# Mutations in a minibinder designed against a Bacillaceae DUF3993 domain-containing protein

Target sequence: MIKKFFVLLLVFQATCFPVTANSACYDLLNKKVQEDIQTSYPFLKNLMKKDNAWNYDYEDLIKMGLPIGKKDSHLDSMISLFSGTNIGEKRLIITSGKYSEKWGNSFTGYIFYKEINGLNVLIKIKRGPEKWEVVEKSKVRGRYITLREIYKNCGQREIGN

Starting binder, 63 residues: MNFKGYKSEEDAEEYLEERLEHFAEIFPDASPARLFTILGSFSPDLNEDVLKVIKKVVEEYFK

Modelled complex:
Amino acid sequence: MIKKFFVLLLVFQATCFPVTANSACYDLLNKKVQEDIQTSYPFLKNLMKKDNAWNYDYEDLIKMGLPIGKKDSHLDSMISLFSGTNIGEKRLIITSGKYSEKWGNSFTGYIFYKEINGLNVLIKIKRGPEKWEVVEKSKVRGRYITLREIYKNCGQREIGN
Amino acid sequence: MNFKGYKSEEDAEEYLEERLEHFAEIFPDASPARLFTILGSFSPDLNEDVLKVIKKVVEEYFK
């Protein structure tokens, strides 16, 4: 039985169940990081308005690659582009180009993340014959965001950016 | 019939149907356009004939 007892839950959260606090703090971190990235690359917001575009994280890619009978070099190459050090999540948008009135037949992706040093990275990729291939890599100076700064404010009332 | 890496068009269709069901389970609210895009992004040996099978498989799933 789950009693999200509102007064009791407040007391429990004030006594800090780390899992709950960590989840909320990580969500706040990711929100701040993604907002800043979209300031550097505002076209990402418009891209997500397409009905054939979708936003993926690392866990989504891992789930897609769960056991299949055939080796998938395109998925493997995509997953390998998610390696490296970053603050918050790396995210991916995949879209298809328009193919007449139906669906596209050219597949493009954008991997974006924030480096620990505050640079906002965008990697444009294209589906090649055997793997996803990097077309262009951009870096733009963004806000410097740290876990320490986020954790100071998480679990309390939100303080401005 | 240009289905390299598959034994036949029928074999490609069976494989792509299985993959579609897998992706649809992961993304249960995905539109046909999104599932088409996922399948096209990660299916092996992609060409226009395979894309036609992908479109067919997606359309059958939503009929």

The site combined hydrophobic target residues, including Trp54, Tyr56, Met64, Ile94 and Phe107, with polar partners such as Asn52, Asp72 and Arg127. Binder helix 1 lay against target Met64, helix 2 crossed the target's strands, and helix 3 reached target Phe107. All structures were computed, and every statement about binding rests on a prediction rather than a measurement. Below, residues belong to the binder unless assigned to the target.

## Lysine in place of Tyr6, methionine in place of Phe36

This candidate was strongly disfavored by the calculation relative to the starting design. Phe36, in helix 2, had rested against target Phe107, whereas loop residue Tyr6 had no stable target partner. No reliable complex emerged, so lost aromatic packing could not be distinguished from an effect on the binder's fold.

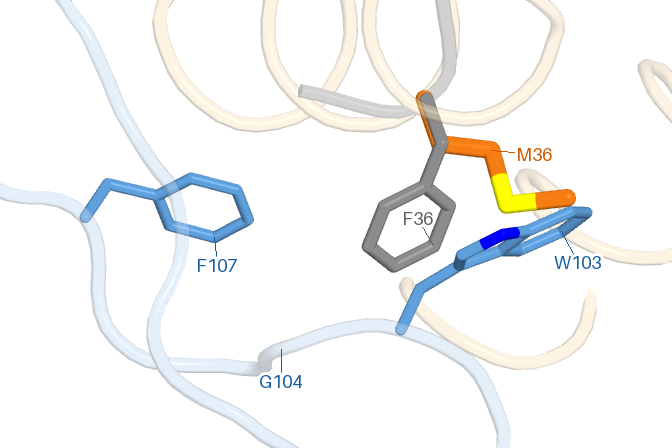
Methionine in place of Phe36, overlaid on the earlier pose near target Trp103 and Phe107 (old side chain gray, new orange, target blue). Each close-up shows one of several predicted models, with close polar atoms joined by dashes; only those that persist from model to model count as bonds in the text.

## Tryptophan in place of His22, alanine in place of Ser43

Predicted affinity was higher than for the starting design. In helix 1, Trp22 kept one of histidine's two hydrogen bonds to the target backbone and extended its packing to target Leu66 and Pro67, a plausible benefit of the larger ring. Loop residue 43 retained its backbone hydrogen bond to target Arg127. Both mutations were carried forward.

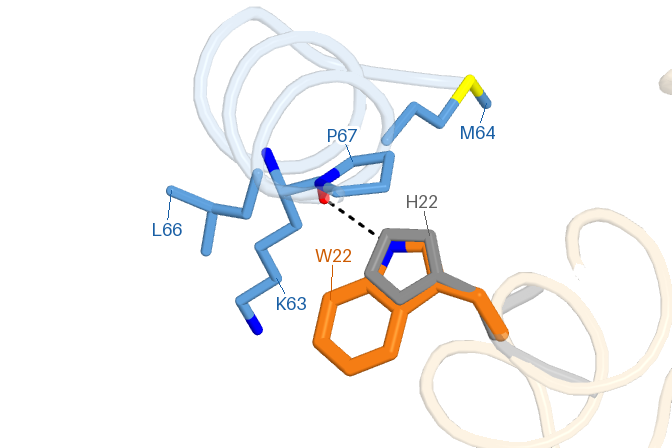
Tryptophan in place of His22, beside target Lys63, Met64, Leu66 and Pro67.

## Asparagine in place of Tyr15, valine in place of Trp22, arginine in place of Phe42

Against the best design so far, the predicted effect was strongly negative, and the binder could not be placed with confidence. Phe42, in helix 2, had nestled among target Met64, Leu75, Met78 and Ile94, where a charge would probably be costly. Shrinking two aromatic residues on helix 1 may also have contributed.

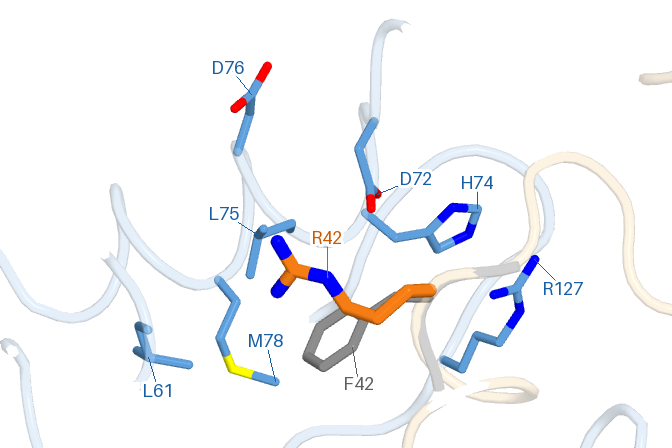
Arginine in place of Phe42, overlaid on the earlier pose near target His74, Leu75 and Met78.

## Leucine in place of Phe36, tryptophan in place of Ser41, alanine in place of Lys55

This combination was computed to be highly unfavorable and gave no dependable pose. Ser41, in helix 2, had fitted against target Ile94 and Trp132 while its backbone hydrogen-bonded to target Arg127 and Trp132. An indole might prevent that close approach, although this mutation was not isolated.

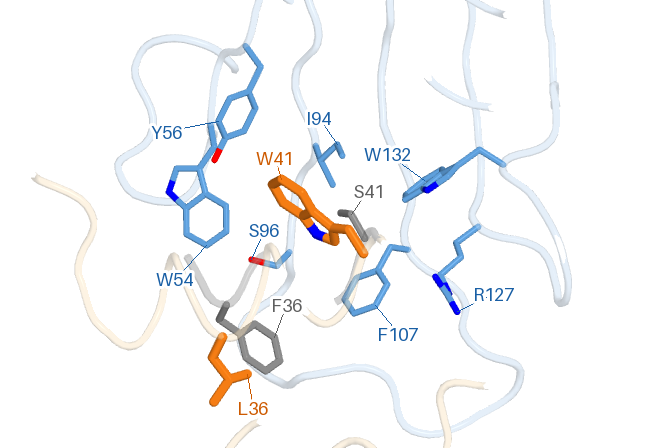
Tryptophan in place of Ser41 and leucine in place of Phe36, near target Ile94, Phe107 and Trp132.

## Methionine in place of Glu18, phenylalanine in place of Arg34

The calculation disfavored this pair. Position 18 made no lasting target contact. In helix 2, Phe34 kept arginine's packing against target Trp54 and added target Tyr56, but Thr37 lost its hydrogen bond to target Ser96, perhaps outweighing the extra packing.

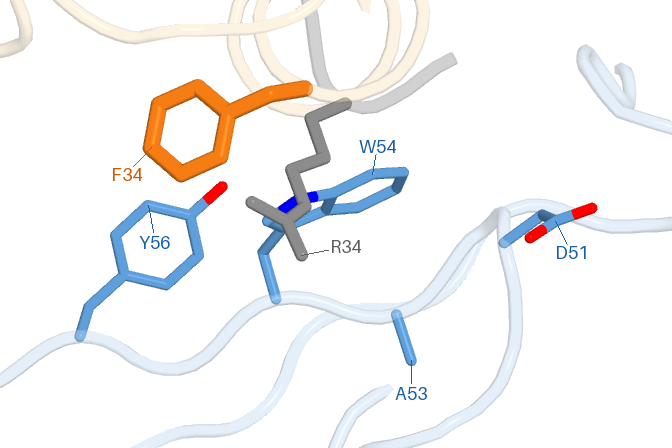
Phenylalanine in place of Arg34, beside target Trp54 and Tyr56.

## Tyrosine in place of Phe23, glutamate in place of Leu51

Predicted affinity was lower. Tyr23 still met target Met64, but position 51, in helix 3, exchanged target Phe107 for target Trp103. A carboxylate probably suited this aromatic surface less well than leucine did.

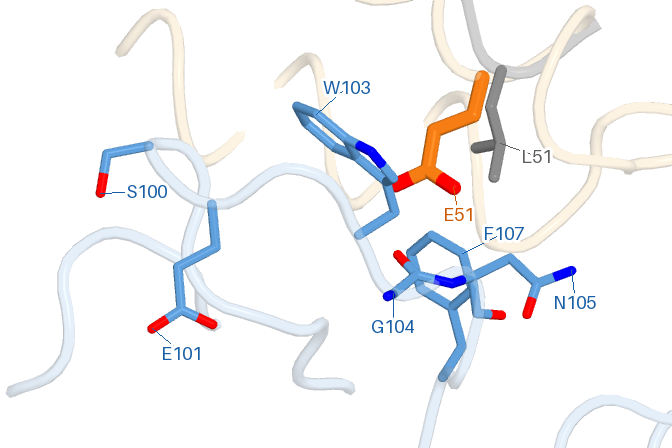
Glutamate in place of Leu51, near target Trp103 and Phe107.

## Threonine in place of Phe27, aspartate in place of Leu46

Together, these loop mutations were predicted to be deleterious. Phe27 had spanned target Tyr56, Asp60 and Met64, while threonine reached only target Trp54. Asp46 gave up leucine's contact with target Phe107 and merely grazed target Arg127. The opposite charge apparently did not compensate for the lost hydrophobic surface.

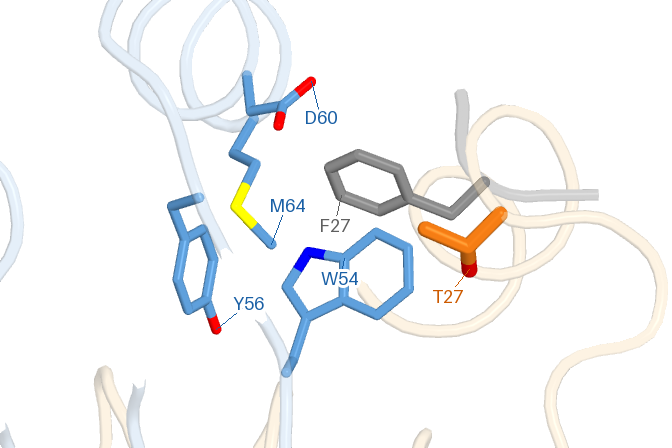
Threonine in place of Phe27, near target Trp54, Tyr56 and Met64.

## Leucine in place of Phe23, valine in place of Leu51

The predicted effect was negative. Leu23 preserved the contact with target Met64, but Val51 lay against target Gly104 instead of target Phe107. Reach, as well as hydrophobicity, may therefore have mattered at position 51.

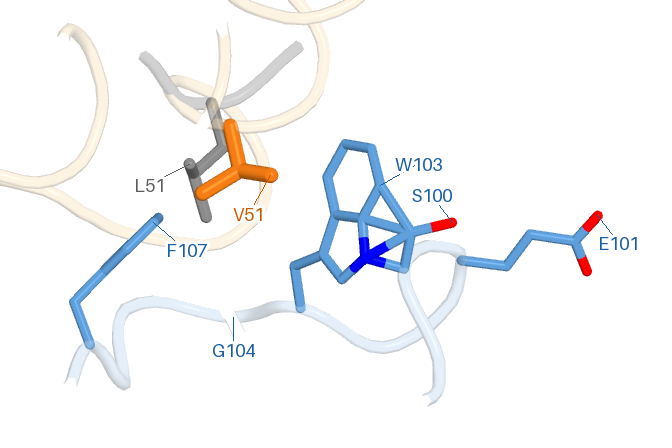
Valine in place of Leu51, near target Gly104 and Phe107.

## Tyrosine in place of Arg34, asparagine in place of Leu46, lysine in place of Glu48

This candidate was computed to be unfavorable. Tyr34 added a contact with target Tyr56, and position 48 stayed outside the interface. However, Asn46 lost target Phe107, and both Ser41 and Phe42 lost target Ile94, suggesting a less well seated helix 2.

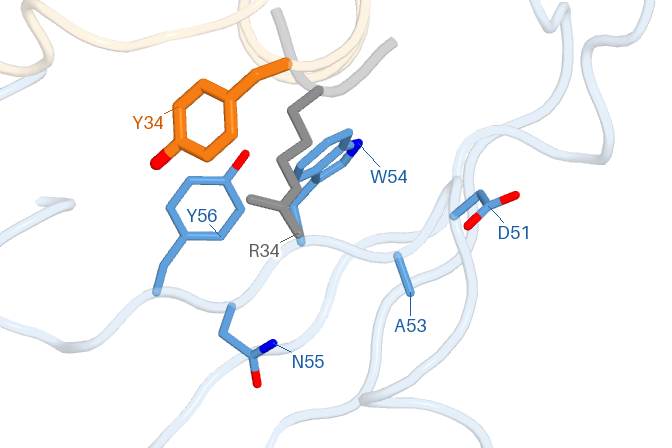
Tyrosine in place of Arg34, beside target Trp54 and Tyr56.

## Leucine in place of Trp22, tyrosine in place of Lys52

Predicted affinity fell below that of the best design so far. Leu22 retained only target Pro67, losing the packing against target Met64 and Leu66 and the hydrogen bond to the backbone of target Lys63. Position 52 engaged the target in neither form, making those losses the likelier cause.

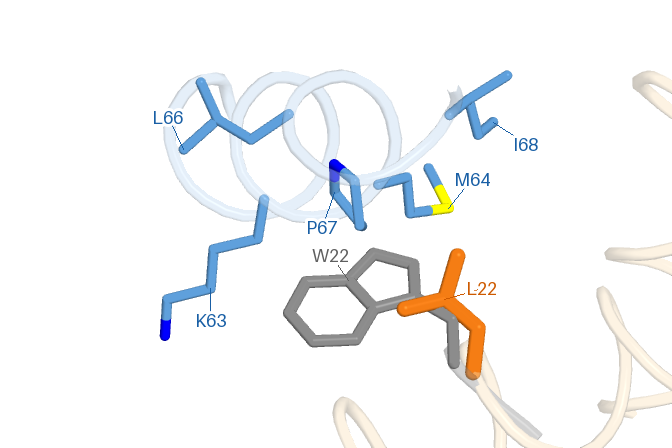
Leucine in place of Trp22, near target Lys63 and Pro67.

## Lysine in place of Arg19, arginine in place of Ser41

These mutations were predicted to be severely deleterious, leaving the binding pose uncertain. Arg19, in helix 1, had formed a salt bridge with target Asp72. Because lysine kept that charge, crowding by Arg41 near target Ile94 and Trp132 seemed the more plausible explanation.

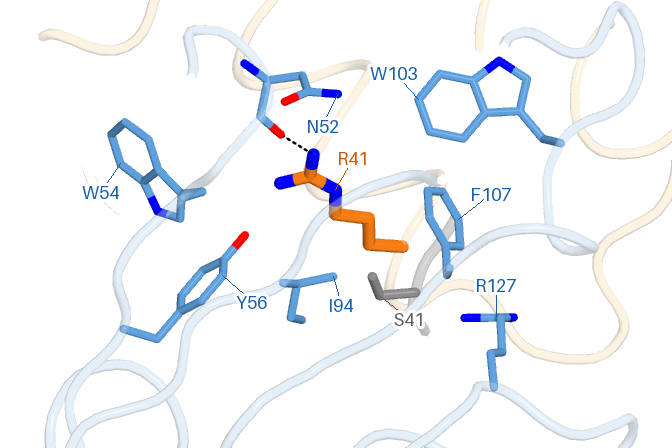
Arginine in place of Ser41, near target Ile94 and Arg127.

## Histidine in place of Trp22, glutamine in place of Arg34, methionine in place of Ile38

The calculation favored this candidate. His22 hydrogen-bonded to the target backbone at Lys63 and Leu66. Gln34 kept target Trp54, added packing against target Asn52 and hydrogen-bonded to the backbone of target Ala53. Met38, also in helix 2, kept target Tyr56 and traded target Met64 for Trp54. The added hydrogen bonds and methionine's flexible fit could each have helped. All three mutations were carried forward in the new best design so far.

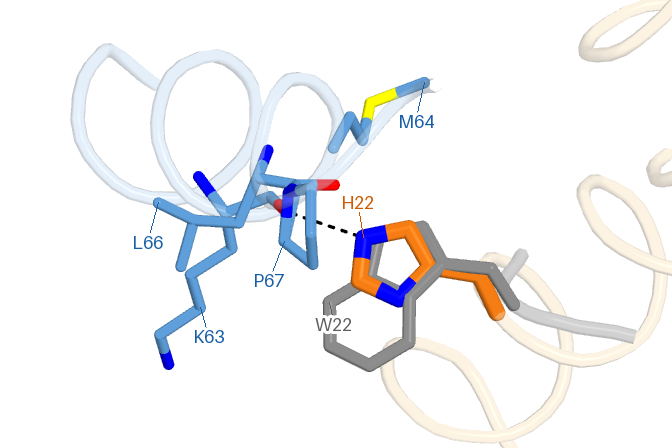
Histidine in place of Trp22, beside target Lys63, Met64 and Leu66.

## Tyrosine in place of Gly40, alanine in place of Asp45

Relative to the updated design, the predicted effect was negative. Tyr40, in helix 2, reached target Trp103 and Phe107, but Leu46 and Leu51 both lost the latter, as though the added ring had displaced them. Loop position 45 remained peripheral.

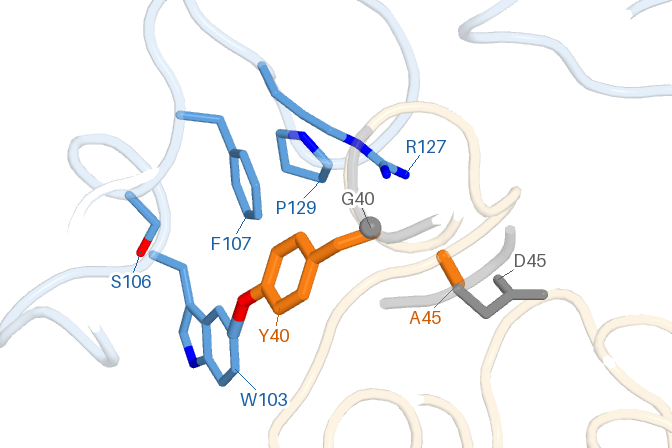
Tyrosine in place of Gly40 and alanine in place of Asp45, near target Phe107 and Arg127.

## Leucine in place of Ala33, methionine in place of both Phe36 and Ala43

This set was disfavored by the calculation. Leu33 and Met36, in helix 2, reached target Tyr99, and the Met43 backbone gained a hydrogen bond to target His74. These gains may have been outweighed as position 36 left target Trp103, Thr37 and Phe42 left target Ile94, and Leu51 left target Phe107.

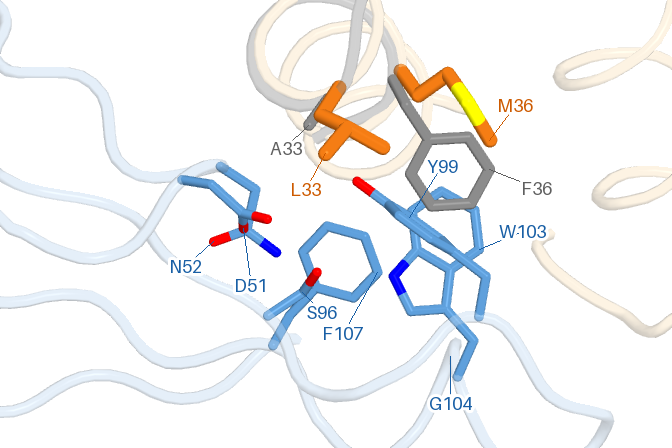
Leucine in place of Ala33 and methionine in place of Phe36, near target Tyr99 and Trp103.

## Tryptophan in place of Tyr15, aspartate in place of Phe36, glutamine in place of Leu51

The candidate had lower predicted affinity. Trp15 preserved the contact with target Lys70, but Asp36 lost target Trp103 and Gly104. Gln51 exchanged target Phe107 for target Gly104 and a hydrogen bond to the backbone of target Asn105. Polar groups appeared to be poor substitutes on this aromatic patch.

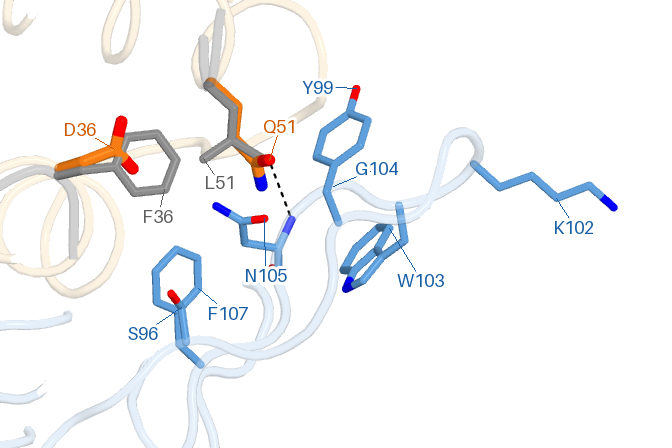
Glutamine in place of Leu51 and aspartate in place of Phe36, near target Trp103, Asn105 and Phe107.

## Leucine in place of Phe27, isoleucine in place of Ser41

This pair was computed to be very unfavorable, with no convincing bound arrangement. Branched isoleucine may have crowded target Ile94 and Trp132, while leucine may have covered target Trp54, Tyr56 and Met64 less fully than Phe27 had.

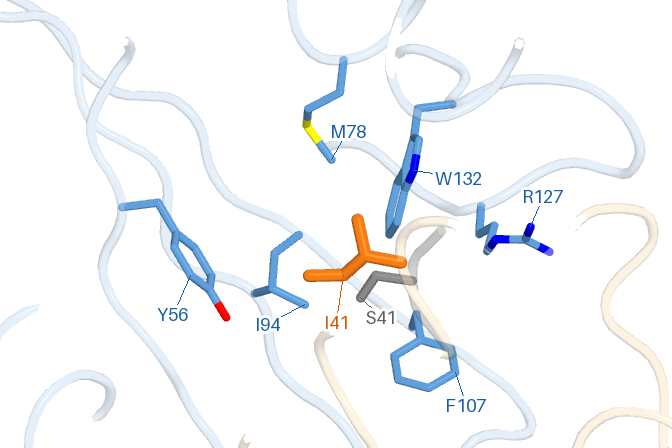
Isoleucine in place of Ser41, near target Ile94 and Trp132.

## The final design and what the predictions favored

The best design overall had this sequence: MNFKGYKSEEDAEEYLEERLEHFAEIFPDASPAQLFTMLGSFAPDLNEDVLKVIKKVVEEYFK

It carried glutamine in place of Arg34, methionine in place of Ile38 and alanine in place of Ser43, with His22 restored. Its predicted affinity was much higher than that of the starting design.

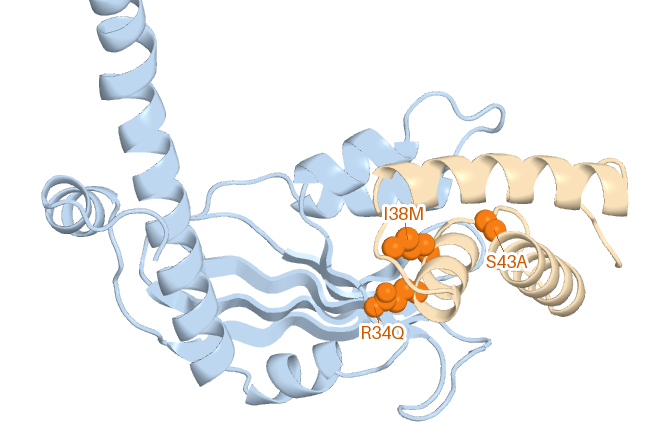
The final complex, with the target pale blue, the binder pale orange and side chains differing from the start as orange spheres.

The predictions favored a closely seated helix 2, with Phe42 in the target's hydrophobic pocket, Thr37 hydrogen-bonded to target Ser96, and small residues at 40 and 41 presenting their backbones to target Arg127. Around it, they favored aromatic residues at 27 and 36, methionine at 38, and leucines at 46 and 51 against target Phe107. Side chains able to hydrogen-bond to the target backbone suited positions 22 (histidine or tryptophan) and 34 (glutamine).

Since mutations always came in groups, these preferences remained inferences. The calculations argued against enlarging Gly40 or Ser41, placing a charge at 42 or an aromatic ring at 34, and using smaller or polar side chains at 27, 36, 46 and 51.